User: I'd like to understand the surface that an 84-residue minibinder covers on its target, and which side chains suit it. The target is a formylmethanofuran dehydrogenase subunit E domain-containing protein from Armatimonadota, perhaps one domain of it.

Target sequence: MEEKALDWESIRGFHGHLGPWLVIGMKIGWAALEELKARPHFGIEVTAWCPDAPPPSCMVDGLQWSTGATYGKRNIVLKPSDAFRVQVRNKDTGETIVATLHPQTPANVKQWFDTLGDEASSQKVWNTPNDELFTLAPSVP

Starting binder: SREEMKERAKKILEKYGLAALATEENLENIAKLGLTEEQIDQAVAQLAQAYGEENVKKADSDPELQKRIAKQLIGILKSAKAAQ

The two are predicted to dock like this:
């Protein structure tokens, strides 16, 4: 979906600015939906483990944008943690997938933010292959 | 050397139950990144933990899972190289 990168204005309207953690969340959510073949909005449950403060908590806004799971629909929850993990469950199939940030990803993102600023670091994260940012693995039954 | 690192990467993969990934192509791709043995060990350990014992064991007989895990391993290693 190349147009996703082109609709930055709608994303900015939702979140209030762009940021690399927002983009991390968007990429995880879209990758998870594709892997699970899940219906967005209603067919998934999302659990995010991350620090409970911006900037990293902005990952939750990215997850809401991409998956359509929202606080109001009660199908996304943030669990405060020093870890960076996202679990997505397909409600139709029961299948679950877990995204785990690589240990270096938070530091790499901070370096990109410090050197490039909000907008360019967001674009940098968007253009970085998913496999260089996080692991996406099926949950152990 | 490149050949020494390929042999060390093979032993690391075996250590974490991912021996099926130790093809010549995968070992070359790992070794050419110029990372330390410790960095490779940490990446494989993380990946094995993320997948869990059951999925790691399934990789022995599942070529698609093998390919998926190998691709993700290269991604972790590239992330580590970027931090250098």
């Amino acid at each position: 979906m190349e147009e996703k990168a082109l609709d930055w204005e709608s994303i900015r309207g939702f979140h209030g600015h762009l940021g690399p953690w927002l983009v991390i969340g968007m990429k995880i959510g879209w990758a998870a939906l594709e892997e699970l073949k899940a219906r967005p909005h209603f067919g998934i449950e999302v659990t995010a483990w991350c620090p409970d403060a911006p900037p990293p908590s902005c990952m939750v806004d990215g997850l809401q944008w991409s998956t359509g799971a929202t606080y109001g629909k009660r199908n996304i929850v943030l669990k405060p943690s020093d870890a960076f993990r996202v679990q997505v469950r397909n409600k139709d199939t029961g299948e679950t997938i877990v995204a785990t940030l690589h240990p270096q990803t938070p530091a790499n993102v901070k370096q990109w933010f410090d050197t490039l600023g909000d907008e360019a670091s967001s674009q940098k994260v968007w253009n970085t292959p998913n496999d260089e940012l996080f692991t996406l693995a099926p949950s152990v039954p | 050397s490149r050949e020494e690192m390929k042999e060390r990467a093979k032993k690391i993969l075996e250590k974490y139950g991912l021996a099926a990934l130790a093809t010549e192509e995968n070992l070359e791709n790992i070794a050419k990144l110029g990372l330390t043995e410790e960095q490779i060990d940490q990446a494989v350990a993380q990946l094995a933990q993320a997948y869990g014992e059951e999925n790691v064991k399934k990789a022995d007989s599942d070529p698609e899972l093998q390919k998926r895990i190998a691709k993700q391993l290269i991604g972790i290693l590239k992330s580590a190289k970027a931090a250098q």

What does the binder sit on?

Expert: It covers a mixed patch. One part is a target strand, Thr135 to Ala137, running into Pro138. Beside it lie a loop with His102 and Pro103, and a helix carrying Gln104 and Asn108. An acidic edge is formed by Asp131 and Glu132, with Glu35 also in reach. The binder meets this with three helices. On helix 3, Gln46 touches Pro103, and Tyr51 lies against Ala137 and Pro138. On helix 4, the Asn55 side chain hydrogen-bonds to the backbone of Pro138. Helix 5 does most of the work: Arg68 forms a salt bridge with Glu35, Lys71 forms one with Asp131, Gln72 hydrogen-bonds to the backbone of Leu136, Ile76 and Ser79 contact His102, Lys78 lies by Glu132, and Ala83 meets Gln104. All of this, structures and binding effects alike, is computed; nothing here has been measured.

User: Take the starting design as the baseline, then. How does a design with N55A, Q72W and S79N together bind compared with it?

Expert: It is predicted to bind far more weakly, so the baseline stays. Before the swaps, Asn55 and Gln72 each hydrogen-bond to the target strand's end through their side chains, and Ser79 touches His102 while its backbone hydrogen-bonds to Asn108. Afterwards, the model can't place any of the three new residues with confidence. Putting bulky tryptophan where a polar glutamine sat may be part of the trouble, but with three swaps at once the blame can't be divided.

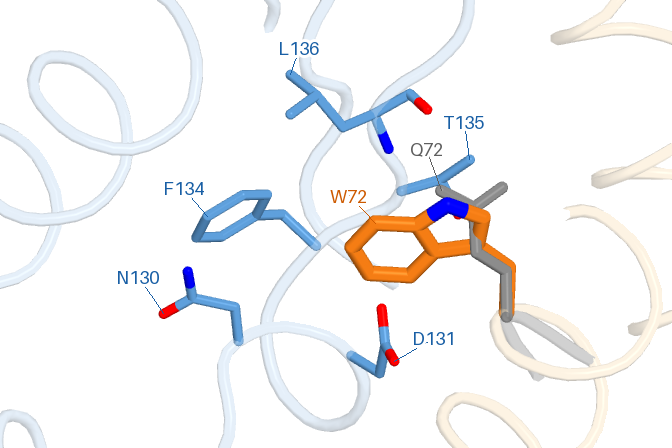
Q72W, laid onto the earlier design's pose, near target residues Asp131, Phe134, Thr135 and Leu136; the old side chain is gray, the new one orange and the target's residues blue. The close-ups each come from a single predicted structure, whose polar contacts are dashed; the text follows the consensus of the predictions, so the two can differ.

User: What verdict would you give I76V, in the middle of helix 5?

Expert: Neutral: predicted binding is flat, and the baseline keeps Ile76. Both isoleucine and the slightly smaller valine rest on the target's His102. The binder's Leu47 also picks up a contact with Thr135, with no visible benefit. The likely reason for the tie is that one greasy, branched side chain replaces another and keeps the same partner.

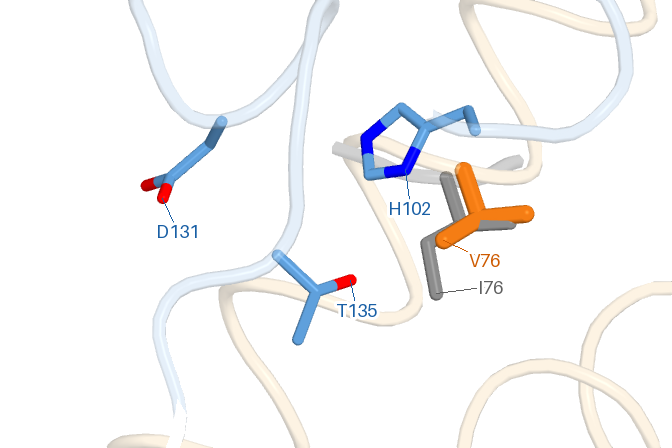
I76V beside target residues His102, Asp131 and Thr135.

User: I76L with A82E: keep or toss?

Expert: Keep; binding is predicted to improve, and this design becomes the new baseline. Leu76 still sits on His102, as Ile76 did. Position 82, near the end of helix 5, changes more. Ala82 has only a glancing contact with Asn108, whereas Glu82 lies against Asn108 and Trp112 and hydrogen-bonds to Trp112. Leu47 and Gln72 also reach Thr135. The new polar contacts of Glu82 may well help, though this pair alone can't separate its effect from that of Leu76.

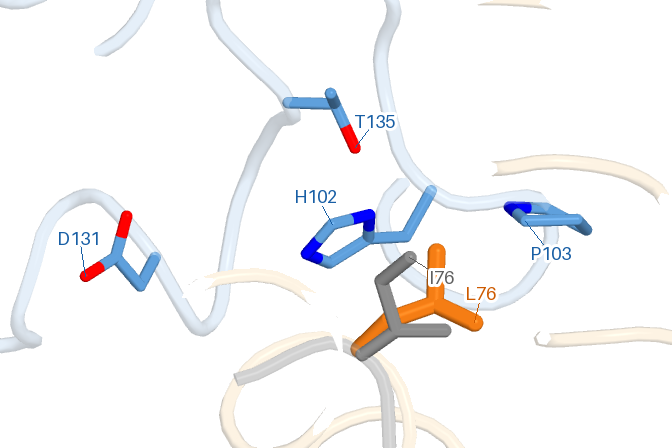
I76L beside target residues His102, Pro103, Asp131 and Thr135.

User: On that new baseline, how does Y51H on helix 3 bind?

Expert: Far more weakly, according to the prediction, so Tyr51 stays. In the baseline, Tyr51 spreads over Thr135, Ala137 and Pro138. His51 keeps only Ala137. Contacts from Leu47 and Gln72 to Thr135 vanish too, as does Ser79's hydrogen bond to Asn108. Histidine is smaller and more polar than tyrosine, which probably makes it a poorer cover for this largely nonpolar spot.

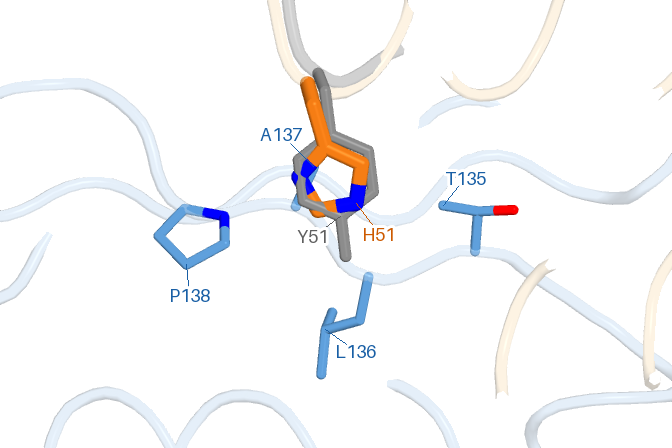
Y51H beside target residues Thr135, Leu136, Ala137 and Pro138.

User: And Y51W at the same position? What's the verdict?

Expert: Favourable: predicted binding goes up, and Trp51 is carried forward. It lies on Ala137 and Pro138, as Tyr51 did, but gives up the contact with Thr135, and Leu47 loses its own contact there. So the gain doesn't come from touching more residues. A plausible reason is that tryptophan offers a larger aromatic face to the alanine and proline.

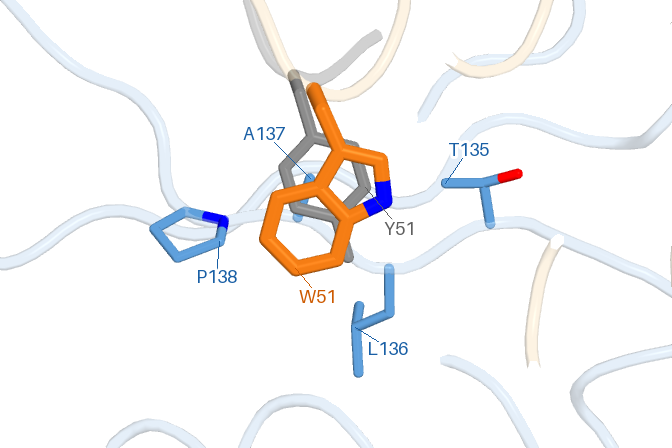
Y51W beside target residues Thr135, Leu136, Ala137 and Pro138.

User: Next is G75K, where helix 5 passes the acidic edge. Keep or toss?

Expert: Toss; binding is predicted to worsen by a wide margin, and Gly75 remains. The glycine lies close to His102, Asp131 and Glu132, making only slight contact with each. Lys75 gets no reliable placement in the model. On charge alone, a lysine near two acids sounds attractive, so the likelier problem is size: a long side chain may not fit where glycine sits.

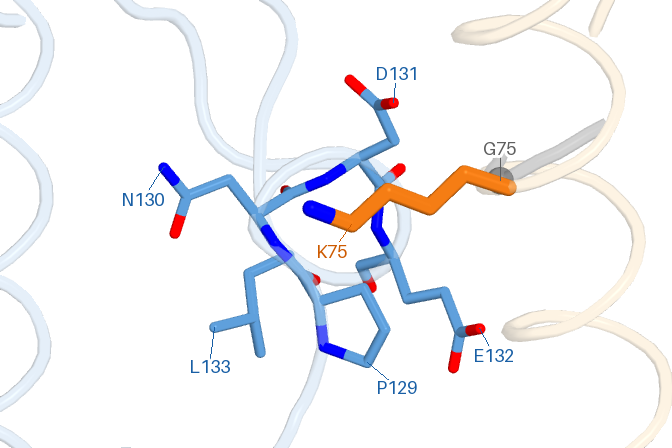
G75K, laid onto the earlier design's pose, near target residues Asn130, Asp131 and Glu132.

User: How does E82I compare with the baseline, which has Glu82?

Expert: It is expected to bind more weakly, so Glu82 stays. Glu82 contacts Asn108 and Trp112 and hydrogen-bonds to Trp112. Ile82 still touches Asn108 but loses Trp112 altogether. Isoleucine can't form a side-chain hydrogen bond, which probably explains the drop. Because this swap is made alone, it shows that glutamate is favoured over isoleucine here.

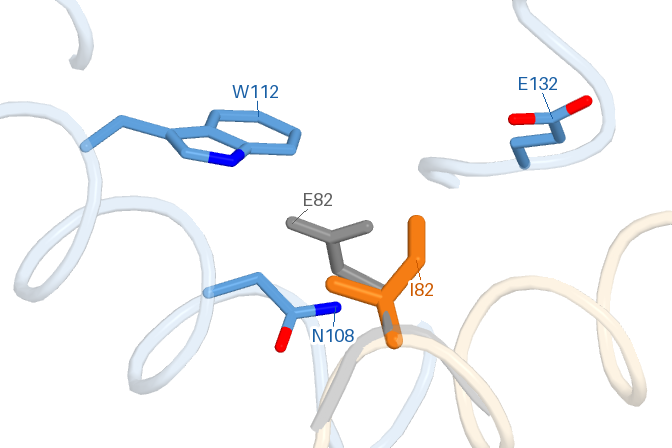
E82I beside target residues Asn108, Trp112 and Glu132.

User: What about G75M, A80G and E82L in one design? What verdict does that get?

Expert: Unfavourable: predicted binding falls steeply, and the baseline is unchanged. It starts with Gly75 tucked near His102, Asp131 and Glu132, Ala80 against Gln104, and Glu82 on Asn108 and Trp112. None of the three replacements is placed with confidence. Methionine's bulk at the glycine position is a reasonable suspect, but the swaps come together and can't be judged separately.

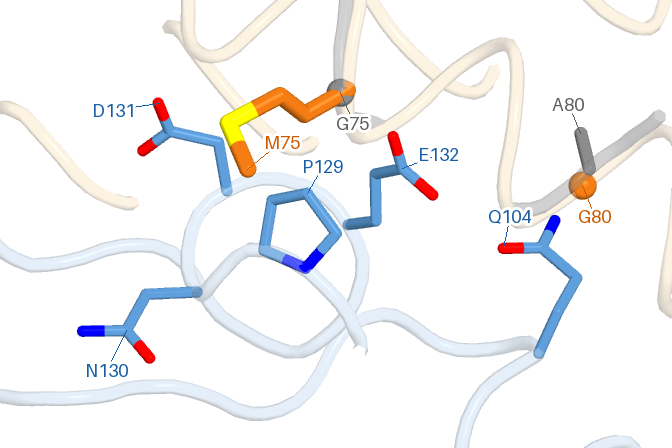
G75M and A80G, laid onto the earlier design's pose, near target residues Gln104, Asn130, Asp131 and Glu132.

User: A50D on helix 3, together with Q72M on helix 5: keep or toss?

Expert: Toss; predicted binding is much worse. Ala50 rests on Thr135, and Asp50 touches both Thr100 and Thr135, so contact there actually grows. Gln72, though, contacts Thr135 and hydrogen-bonds to the backbone of Leu136. Met72 touches Leu136 but has no side chain suited to replacing that bond. The lost hydrogen bond may matter, yet the aspartate could be just as much to blame.

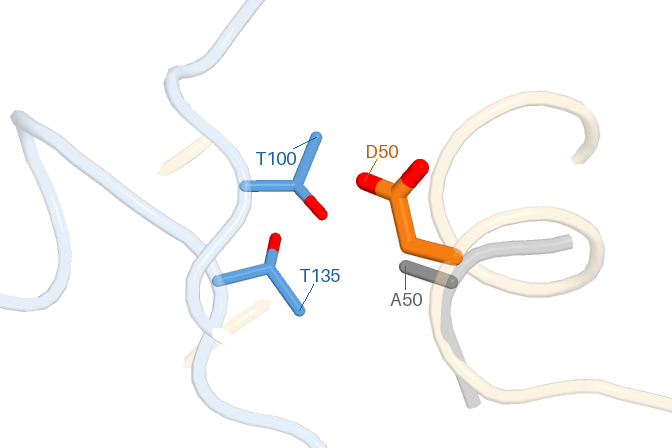
A50D beside target residues Thr100 and Thr135.

User: How does A80L bind, set against the baseline's Ala80?

Expert: More weakly, by prediction, so Ala80 stays. Both alanine and leucine lie against Gln104, and Trp51 regains a contact with Thr135. The cost appears next door, where Ser79 loses its contact with His102 and its hydrogen bond to Asn108. Those losses may well be why the design slips.

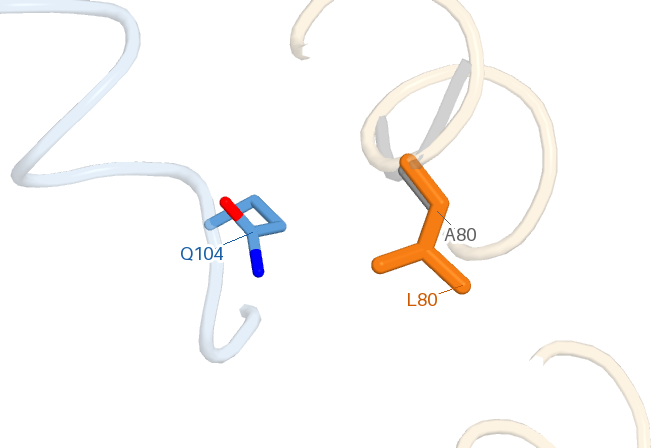
A80L beside target residue Gln104.

User: What verdict do R68L and K78L get when both positively charged residues become leucine?

Expert: Unfavourable, and strongly so in the prediction; the baseline keeps both charges. Arg68 forms a salt bridge with Glu35, while Leu68 has no lasting contact with the target. Leu78 still lies by Glu132, as Lys78 did, and Gln72 drops its contact with Thr135. Leucine can't pair with an acid, so lost charge is the probable cause, though how much each position contributes is unclear.

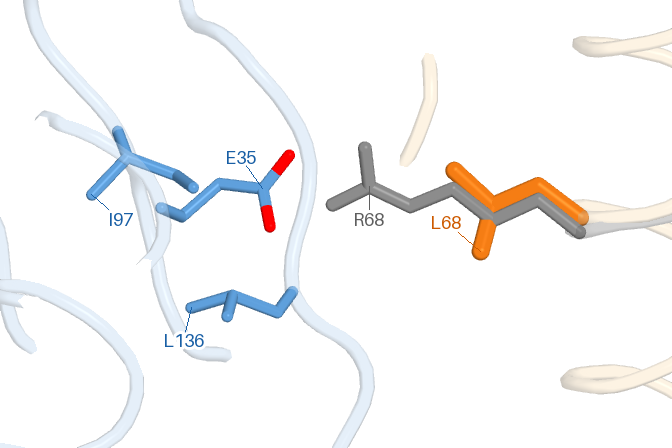
R68L beside target residues Glu35, Ile97 and Leu136.

User: Now A50L, E54D and K71R, all in one design. Keep or toss?

Expert: Keep; predicted binding improves, and all three swaps enter the baseline. Leu50 touches Thr100 as well as Thr135, where Ala50 had only Thr135. Elsewhere the contacts thin out. Glu54 rested on Val140, but Asp54 has no steady contact, and Arg71 only grazes Asp131, with which Lys71 had a salt bridge. Asn55 loses its hydrogen bond to the backbone of Pro138, and Gln72 its contact with Thr135. In return, Leu47 reaches Thr135 and Lys78 gains a salt bridge with Glu132. Leu50's extra nonpolar reach may help, but no single swap can claim the gain.

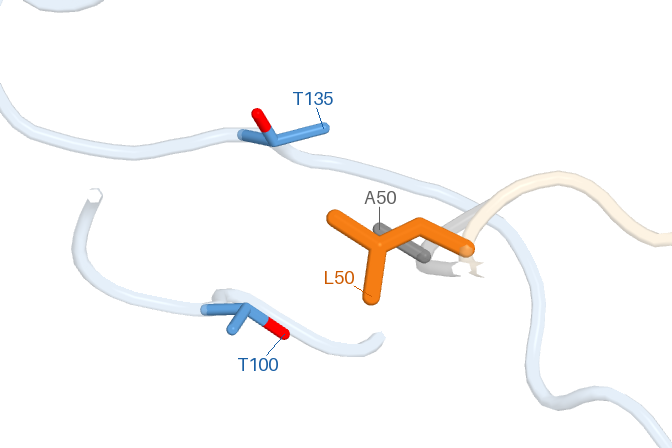
A50L beside target residues Thr100 and Thr135.

User: Back to position 80: how does A80M compare with this baseline?

Expert: It is predicted to bind about as well, so Ala80 stays. Methionine lies against Gln104 just as alanine does, and Ser79 keeps its contacts, unlike with leucine. Perhaps methionine's flexible, unbranched chain is easier to accommodate than leucine's, but its extra size brings no gain.

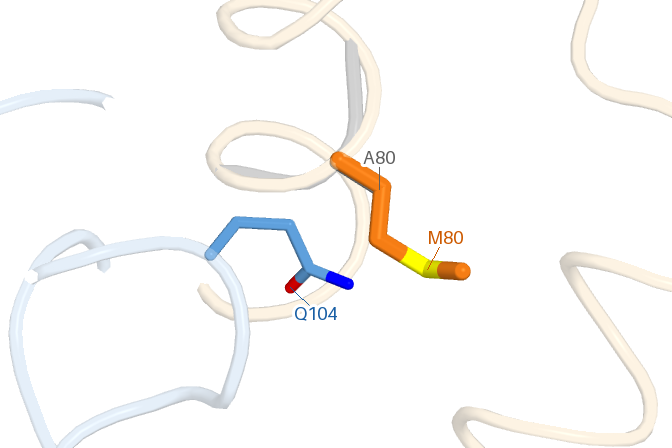
A80M beside target residue Gln104.

User: What verdict does L50V get?

Expert: Unfavourable: binding is predicted to go down, and Leu50 stays. Val50 still touches Thr100 and Thr135. Leu47 loses Thr135 while Gln72 gains it, so the contacts alone hardly settle the matter. Valine's shorter side chain may simply fill the space less well.

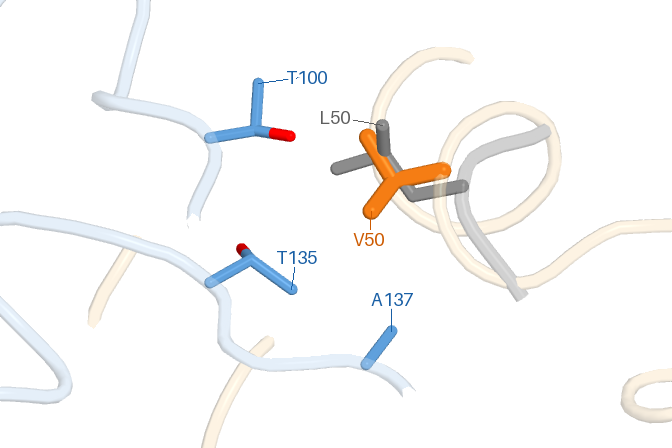
L50V beside target residues Thr100, Thr135 and Ala137.

User: K78A, keep or toss?

Expert: Toss; predicted binding worsens, and the baseline keeps Lys78. Lysine both touches Glu132 and forms a salt bridge with it. Ala78 keeps some contact but has no charge to offer, which is the likely reason for the loss.

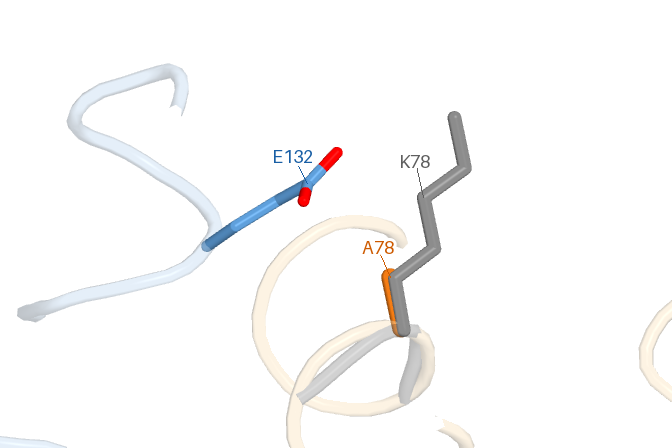
K78A beside target residue Glu132.

User: And how does a design with both L50V and R68K bind?

Expert: More weakly than the baseline, by prediction, so neither swap is adopted. Lys68 keeps the salt bridge with Glu35 that Arg68 makes. Val50 again holds Thr100 and Thr135 while Leu47 loses Thr135. Since L50V is predicted to weaken binding by itself, it could account for the result; whether lysine at 68 helps or hurts remains open.

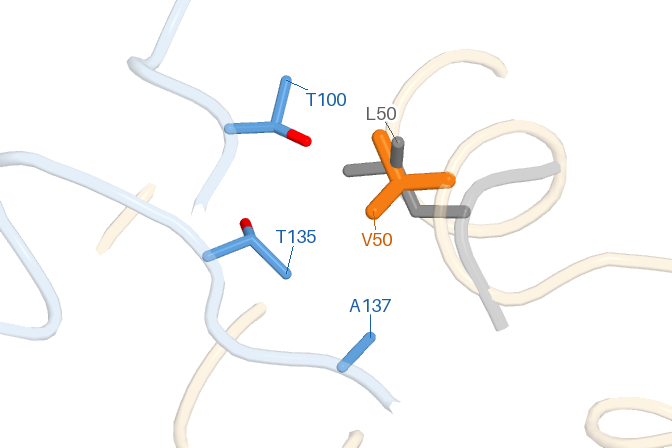
L50V, from the design that also carries R68K, beside target residues Thr100, Thr135 and Ala137.

User: So which design comes out best overall?

Expert: The baseline that took in A50L, E54D and K71R, on top of I76L, A82E and Y51W. It is predicted to bind far better than the starting design.

Best design: SREEMKERAKKILEKYGLAALATEENLENIAKLGLTEEQIDQAVAQLAQLWGEDNVKKADSDPELQKRIARQLIGLLKSAKEAQ

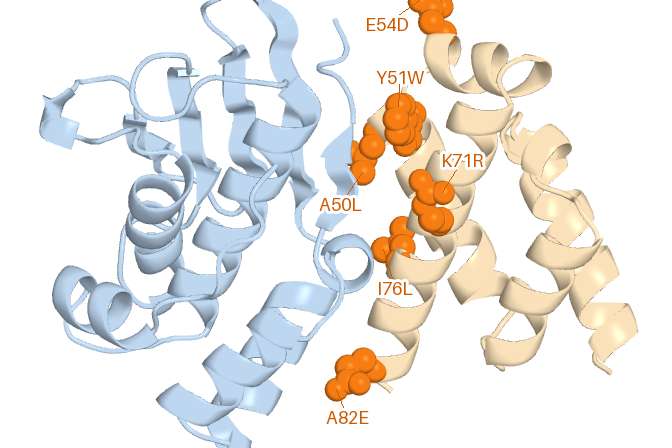
The whole complex, with the target pale blue, the binder pale orange, and the side chains that differ from the starting design shown as orange spheres.

User: What does this target want from a binder, then?

Expert: On helix 3, the predictions favor a broad aromatic at position 51 over Ala137 and Pro138, with tryptophan ahead of tyrosine and histidine far behind. At 50, beside Thr100 and Thr135, they favor leucine over valine; its edge over alanine is less certain, because that swap came with two others.

On helix 5, they favor positive charge facing the target's acids. Lys78 opposite Glu132 is supported by a swap made alone. Arg68 opposite Glu35 looks useful too, but it was only ever changed alongside another residue. Glu82 suits Asn108 and Trp112 better than isoleucine does. Position 76 wants a nonpolar side chain on His102, with isoleucine and valine about equal and leucine present in the best design. Gln72, with its hydrogen bond to the backbone of Leu136, is best left alone, though its replacements were never tested by themselves.

As for what to avoid, the clearest case is bulk at Gly75, where lysine alone is predicted to be very costly. Leucine at 80 also hurts, while methionine there is merely neutral. More contacts don't guarantee a better prediction, either: Trp51 improves on Tyr51 while touching fewer target residues.